Interviewer: What surface does this 78-residue minibinder cover on its target, a UspA domain-containing protein?

Designer: Its two helices lie against a loop of mixed hydrophobic and acidic residues and the helical surface beside it. None of these binders has been made or tested, so structures and binding effects alike are predictions.

Interviewer: The target sequence is: MRCSYPATAPCFMVAAQAVSGMDRAIAVVEASDSAKQLVEEAGELAAGVGADLLLLHVTTETEYGERRESMANIPDFDVTYTIDEATDGARKFASDIGRDVLSDVDIEPTSVGRVGDKGDEILALADDRDADHIFIAGRKRSPTGKAIFGDVTQRIILEFDGAVTVITT

The starting binder is: PTEKEIIELEIEELEEEIKIHLKLAEIVTKEFKKALKELGFSEEEQKELRYELDKFILYIHFNLMEQLNQKRKELKEL

Modelled complex:
């Protein structure tokens, strides 16, 4: 369809912007070597298009249970490690990575912590916050050089109604 | 070195970091509690300050544990 074709070509601009489509992105921050690279790439892209960025870290129920159990190895604590404390710790982890990596990037991300099934919590946050983009890790160290997607990453690719960018390391 | 050998070294380094952190946490907690009593903080103030120190110690410990568990998972998947 040809619009009245002004010098600014609004049809082209709208189509180009609609294809990019990033208004609110979630970066899934893992406790891994790749966390900083993922956050850096997500932050640069979100800043470049003016998108909001959420930094999400999920502590699984298994990890939560292991942490409660490990407290016997730490002296004389009065603190009780509740779900609320674990949620805040996950948020702080995401925040610390963001602060470390994005201090020179023109963006103010929001950090979010969750406790639960990793896939469930990622998809729930995306729905709750109307995110249209997810950044998530993958591996490129297969014997053939092909990217390997873990179970959570595969689920997000298949089930998320939006764009998914996989950062391989 | 092989990828396996690199990951194994990283695991050993994390295990040593956790051991050092736990030793330091024990010393710091003991001295902090002692100092709070000697400086005359109220029981409520001591409780609040110890709580914040405990949270910080746990935060560091759990971050190290998670890094270690991630490296162990990577080794198993090789």
């Amino acid at each position: 369809m040809r619009c009245s074709y002004p010098a600014t070509a609004p049809c082209f601009m709208v189509a180009a912007q609609a294809v990019s489509g990033m208004d609110r992105a979630i970066a899934v921050v893992e406790a891994s070597d790749s966390a900083k690279q993922l956050v850096e790439e997500a932050g640069e892209l979100a800043a470049g298009v003016g998108a909001d960025l959420l930094l999400l870290h999920v502590t699984t129920e298994t990890e939560y249970g292991e942490r409660r159990e490990s407290m016997a190895n730490i002296p004389d604590f009065d603190v009780t490690y509740t779900i609320d404390e674990a949620t805040d710790g996950a948020r702080k982890f995401a925040s610390d990575i963001g602060r470390d990596v994005l201090s020179d990037v023109d963006i103010e991300p929001t950090s979010v912590g969750r406790v639960g099934d990793k896939g469930d919590e990622i998809l729930a946050l995306a729905d709750d916050r109307d995110a249209d983009h997810i950044f998530i890790a993958g591996r490129k160290r297969s014997p053939t050089g092909k990217a390997i997607f873990g179970d959570v990453t595969q689920r997000i690719i298949l089930e998320f109604d939006g764009a998914v960018t996989v950062i391989t390391t | 070195p092989t990828e396996k050998e690199i990951i194994e070294l990283e695991i050993e380094e994390l295990e040593e970091e956790i051991k050092i952190h736990l030793k330091l946490a024990e010393i710091v907690t003991k001295e902090f509690k002692k100092a709070l009593k000697e400086l005359g903080f109220s029981e409520e103030e001591q409780k609040e300050l110890r709580y914040e120190l405990d949270k910080f110690i746990l935060y560091i410990h759990f971050n190290l544990m998670e890094q270690l568990n991630q490296k162990r998972k990577e080794l198993k998947e090789l």

Binder D54, in helix 2, rests against target F77 and V79 and hydrogen-bonds to the D78 backbone. What's the verdict on D54->V?

Designer: Neutral. Predicted binding is about the same. Valine keeps the contacts with F77 and V79 without the hydrogen bond, which suggests that bond is dispensable.

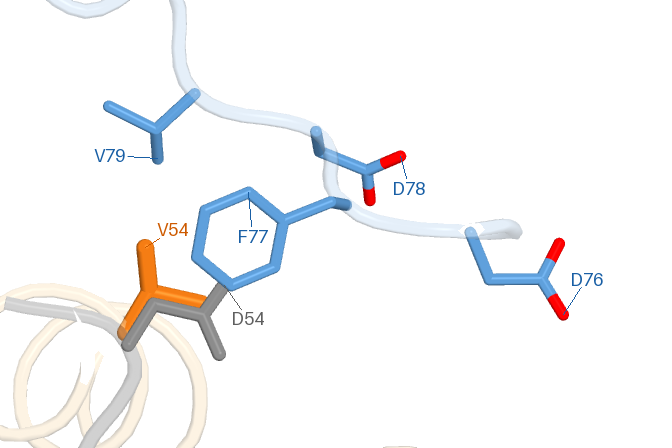
D54->V beside target F77, D78 and V79, with the old side chain gray, the new one orange and target residues blue. Only one of the repeated predictions is pictured each time, with dashes for its possible hydrogen bonds; the discussion ignores those that don't recur across predictions.

Interviewer: Binder L22, in helix 1, touches target I74, while R50, in helix 2, forms a salt bridge with target D78. Does L22->G/R50->A compromise recognition of the target?

Designer: Yes, predicted recognition suffers, and the mutant has no reliable placement. Both substitutions remove side chains that meet the loop, and glycine can also loosen a helix, so either could be responsible.

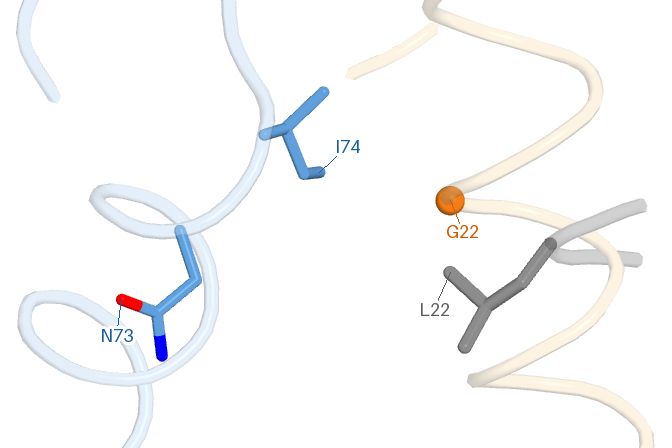
L22->G near target N73 and I74.

Interviewer: Binder T29, in helix 1, has no consistent target contact. Is T29->Y a help, a hindrance, or neither?

Designer: Neither, really, in the predictions. Tyrosine reaches target F77, but contacts elsewhere are both gained and lost, perhaps cancelling out. The starting binder remains the best design so far.

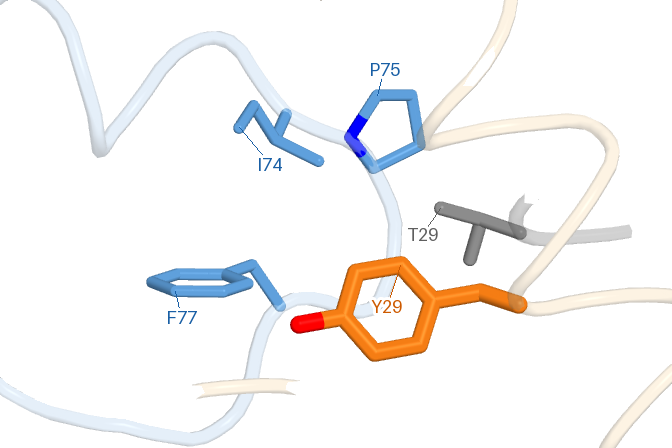
T29->Y with target I74, P75 and F77.

Interviewer: Binder Y59, in helix 2, lies against target K92 and F93 and hydrogen-bonds to D96. What verdict would you give Y59->L?

Designer: Unfavourable; predicted binding goes down. No dependable bound structure emerges. Leucine has neither the broad ring nor the hydroxyl, so it probably cannot replace tyrosine's combination of packing and hydrogen bonding on this target helix.

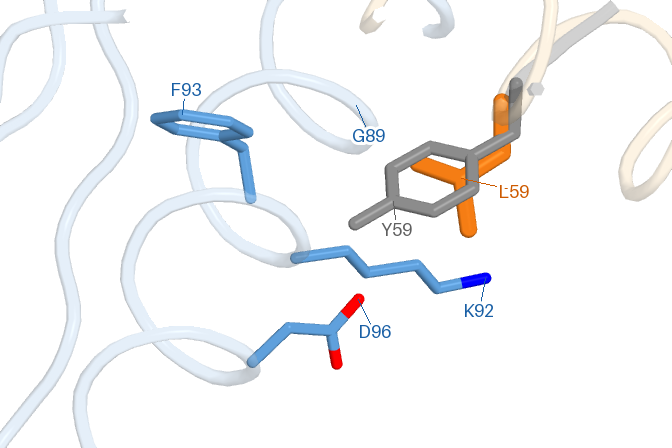
Y59->L with target G89, K92, F93 and D96.

Interviewer: Binder L58, in helix 2, sits among target M71, F77 and V79. Does L58->M disrupt association with the target?

Designer: No, association is predicted to improve. Methionine keeps those partners and also reaches target Y81 and E85. Its longer, unbranched side chain probably follows this largely hydrophobic surface more closely. This becomes the best design so far, and M58 is carried forward.

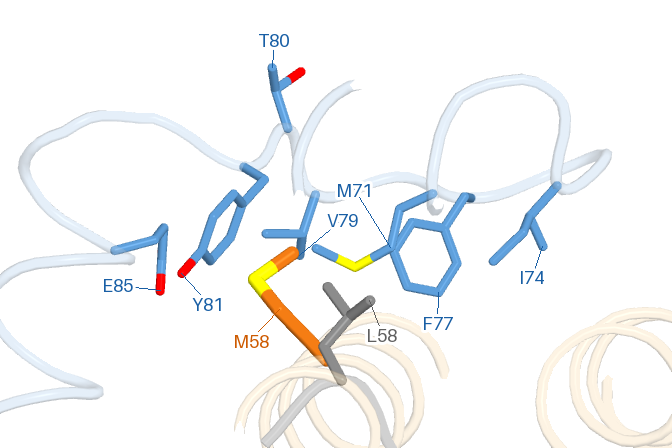
L58->M among target M71, F77, V79, Y81 and E85.

Interviewer: Binder D54 now touches target F77 and V79 and bonds to the D78 and V79 backbone, close to D78's negative charge. What's the verdict on D54->W?

Designer: Neutral, with computed binding essentially unchanged. Tryptophan spreads over target M71, F77, V79, Y81 and E85, but binder M58 loses F77 and V79. The two side chains seem to compete for the same surface, so D54 stays.

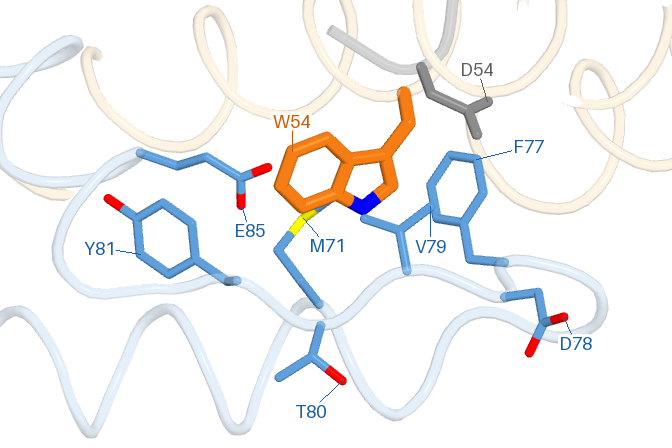
D54->W among target M71, F77, V79, Y81 and E85.

Interviewer: In binder helix 2, F62 contacts target R67, G89, A90 and F93, and K71 pairs with target D33. Does F62->L/K71->G compromise recognition?

Designer: Yes, modelled recognition is poorer. Leucine touches target R67, M71 and Y81, leaving G89, A90 and F93, while glycine gives up the salt bridge. Either loss could explain the decline.

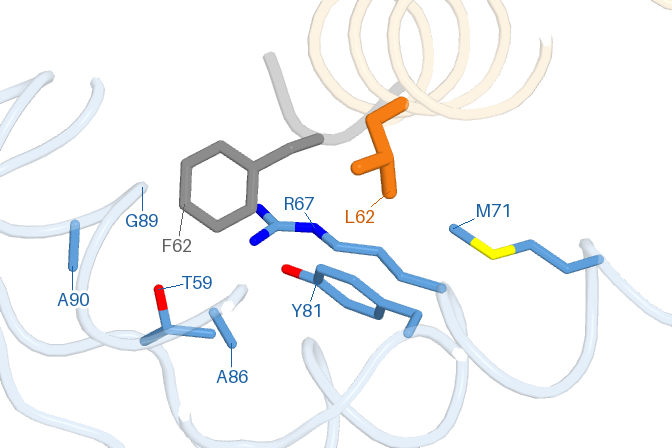
F62->L with target R67, M71, Y81, G89 and A90.

Interviewer: Binder R50 has that salt bridge to target D78. Would you call R50->H a help, a hindrance, or neither?

Designer: Neither, as far as predicted binding goes. Histidine touches D78 and hydrogen-bonds to it and to the target's D76 backbone, plausibly making up for the lost charge pair. R50 is retained.

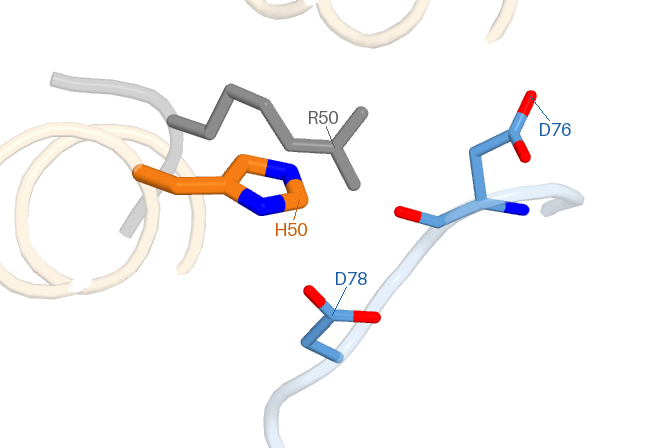
R50->H beside target D76 and D78.

Interviewer: Binder E26, in helix 1, leans on target P75, and Q70, in helix 2, on target A31 and S32. What verdict would you give E26->Q/Q70->G?

Designer: Neutral; expected binding is flat. Glutamine still meets P75, while glycine only grazes A31. Neither the charge at binder position 26 nor the side chain at 70 appears essential, and neither substitution is kept.

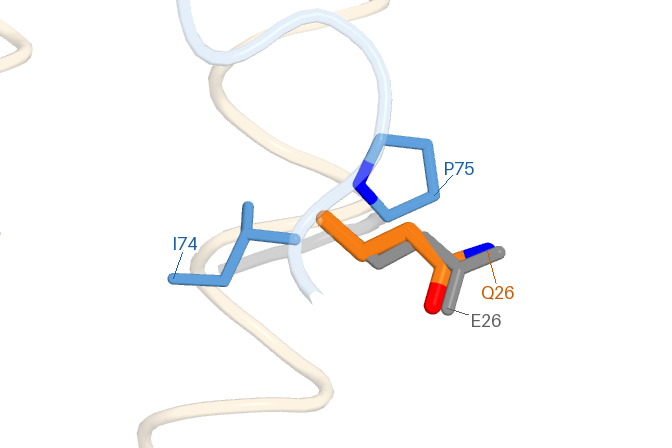
E26->Q beside target I74 and P75.

Interviewer: With binder E26 still on target P75, and F62 on target R67, G89, A90 and F93, does E26->I/F62->D disrupt association?

Designer: Yes, predicted association is severely disrupted, and the binder's position becomes uncertain. I suspect the aspartate, since a short, charged group is costly to bury where a ring fits. The accompanying isoleucine prevents a firm attribution.

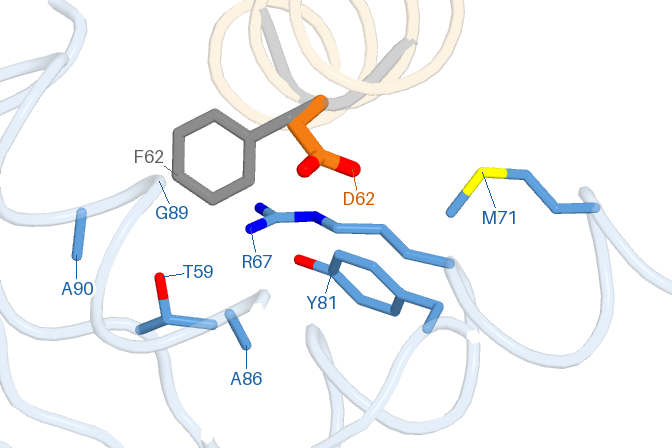
F62->D laid onto the earlier design's pose, near target R67, M71, G89 and A90.

Interviewer: In binder helix 2, M65 touches target E66 and R67. The binder's own E66 hydrogen-bonds to target H57 and T59 and pairs with R67, but lies near the negative E63. What's the verdict on M65->S/E66->T?

Designer: Favourable: predicted binding improves greatly. Both new residues hydrogen-bond to target R67, and threonine also touches F93. Binder F62 gains contact with target H57, and binder N69 bonds to target E63. Smaller polar side chains may let the helix settle closer while easing repulsion from E63, though their separate shares are unknown. Both join M58 in the best design so far.

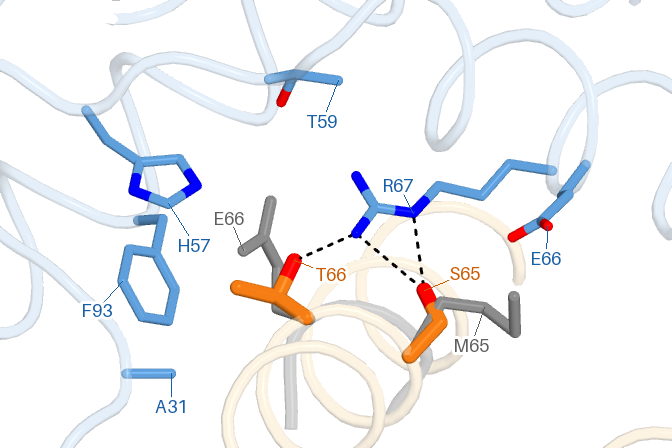
Binder M65->S/E66->T with target H57, T59, E66, R67 and F93.

Interviewer: Binder N69, in helix 2, now touches and bonds to target E63, while E26 remains on target P75. Does E26->F/N69->K compromise recognition?

Designer: Yes, recognition is predicted to be far worse, with no trustworthy arrangement of the complex. Lysine might seem suited to an acidic neighbour, and phenylalanine to proline, so the contacts don't explain this result.

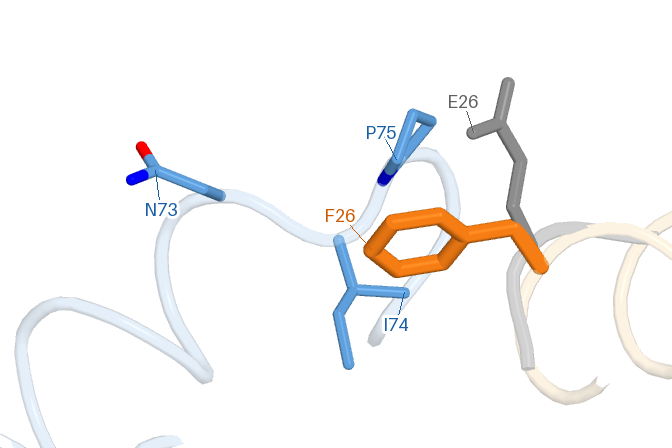
E26->F laid onto the earlier design's pose, near target N73, I74 and P75.

Interviewer: Binder T66 bonds to target R67 and touches F93, and binder E26 meets target P75. Is E26->V/T66->Y a help, a hindrance, or neither?

Designer: A large hindrance to predicted binding. The mutant cannot be placed with confidence. Tyrosine may be too bulky for the space threonine occupies, although valine, which is less suited to helices than glutamate, could contribute.

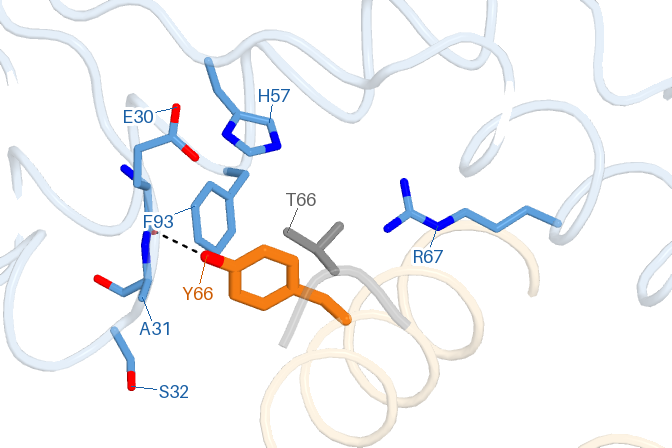
T66->Y with target A31, H57, R67 and F93.

Interviewer: Binder F62 now nestles among target H57, R67, G89, A90 and F93. What verdict would you give F62->R?

Designer: Unfavourable; computed binding falls sharply, and no convincing bound pose remains. Here the substitution stands alone, so the effect belongs to position 62. Arginine probably sacrifices the ring's packing while bringing positive charge close to target R67.

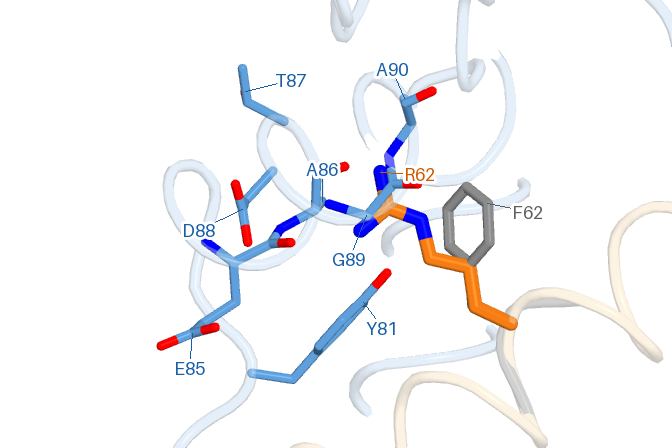
F62->R laid onto the earlier design's pose, near target Y81, E85, G89 and A90.

Interviewer: Binder R50 pairs with target D78, and binder N69 bonds to target E63. Does R50->E/N69->D disrupt association?

Designer: No, predicted association is largely unaffected. Glutamate faces the like-charged D78, and binder D54 loses its bonds to the loop backbone. The new aspartate sits near target E63 and E66 but forms a salt bridge with R67, which may offset those costs. The pair isn't carried forward.

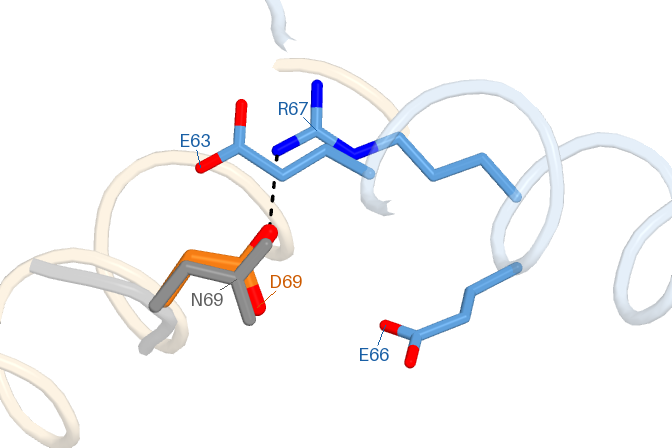
N69->D beside target E63, E66 and R67.

Interviewer: Starting again from binder E26 on target P75 and binder N69 bonded to target E63, what's the verdict on E26->R/N69->I?

Designer: Neutral. Modelled binding hardly moves, so the best design so far stands. Arginine still touches P75, and isoleucine touches E63 without a hydrogen bond. That bond seems optional, and position 26 apparently accepts either charge.

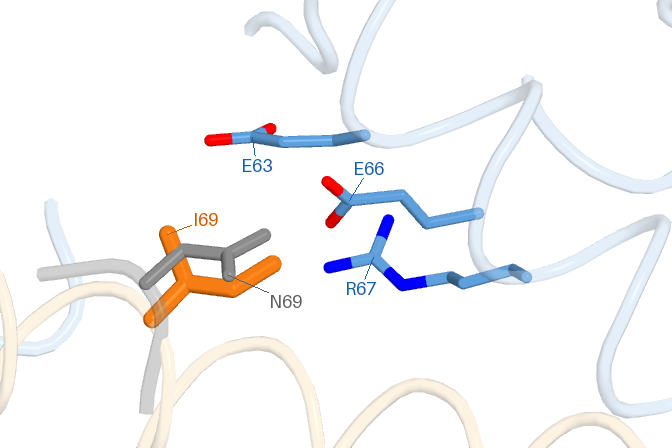
N69->I beside target E63, E66 and R67.

Interviewer: Binder L22 contacts target I74, and K55, in helix 2, lies against target E85 in a salt bridge. Does L22->Y/K55->F compromise recognition?

Designer: Yes, recognition is expected to weaken. Tyrosine keeps I74, and phenylalanine touches target V79 and E85, but the salt bridge is gone and binder H61 loses target R67. Trading E85's charged partner for a nonpolar ring may be the cost, though extra bulk at position 22 could also matter.

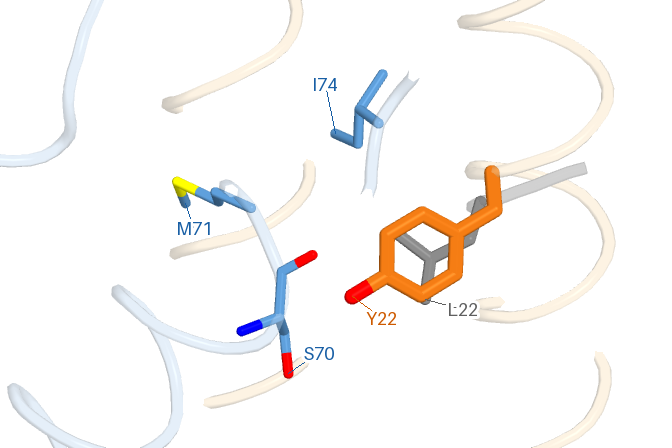
L22->Y near target S70, M71 and I74.

Interviewer: Binder D54 still touches target F77 and V79 and bonds to the loop backbone near the acidic D78. Binder F56, also in helix 2, has no consistent target contact. Is D54->A/F56->E a help, a hindrance, or neither?

Designer: A large help to predicted binding, and both substitutions are kept. Alanine retains F77 and V79, while glutamate finds no steady partner. Binder F62 gains target T59 and binder E77 packs against target R139, although the salt bridges from binder K33 to target D76 and binder R50 to target D78 disappear. Alanine may favour the helix and relieve repulsion, and glutamate may suit an outward-facing position. Yet valine and tryptophan also remove the charge at 54, with no gain in earlier designs, so the contacts don't settle the cause.

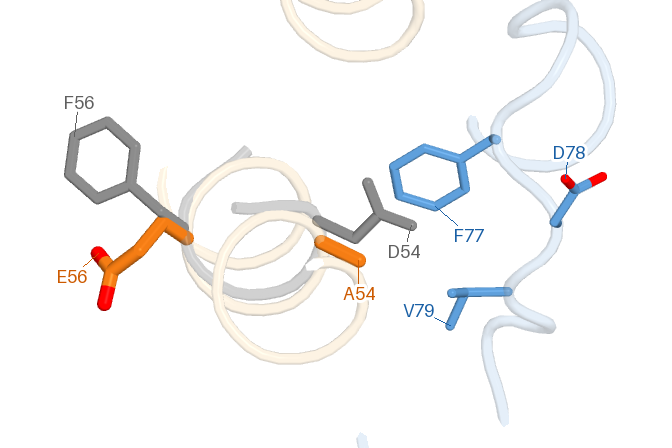
D54->A/F56->E with target F77, D78 and V79.

Interviewer: Which design ranks best overall?

Designer: The one carrying D54->A/F56->E/L58->M/M65->S/E66->T. It is predicted to bind far better than the start, with a confidently modelled interface.

Its sequence is: PTEKEIIELEIEELEEEIKIHLKLAEIVTKEFKKALKELGFSEEEQKELRYELAKEIMYIHFNLSTQLNQKRKELKEL

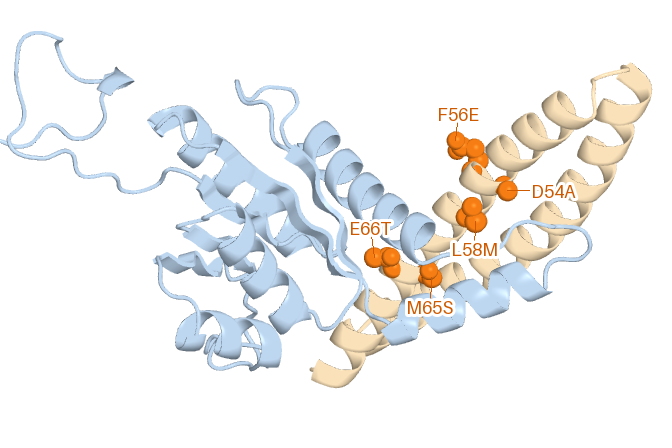
The whole final complex, with the target pale blue, the binder pale orange and side chains that differ from the start as orange spheres.

Interviewer: So what does this target want from a binder?

Designer: The predictions favour an interface centred on binder helix 2. Flexible methionine at 58 spans target M71, F77, V79 and Y81. Tyrosine at 59 offers a ring to target K92 and F93 and a hydroxyl to D96. Phenylalanine at 62 fills the space between target H57, R67 and F93.

Around that core, they favour small hydroxyl-bearing residues together at binder 65 and 66, both bonding to target R67, and alanine at 54 combined with glutamate at 56. Leucine at 22 and lysine at 55 look worth keeping, though that evidence comes from paired substitutions. Binder positions 29 and 50 allow some variation, while 26 and 69 change harmlessly in certain combinations only.

The predictions argue most directly against arginine at 62 and leucine at 59, and more tentatively against aspartate or leucine at 62 and a bulky ring at 66. Added contact alone is not enough: large rings at binder 29 or 54 reach more of the target's loop without improving predicted binding.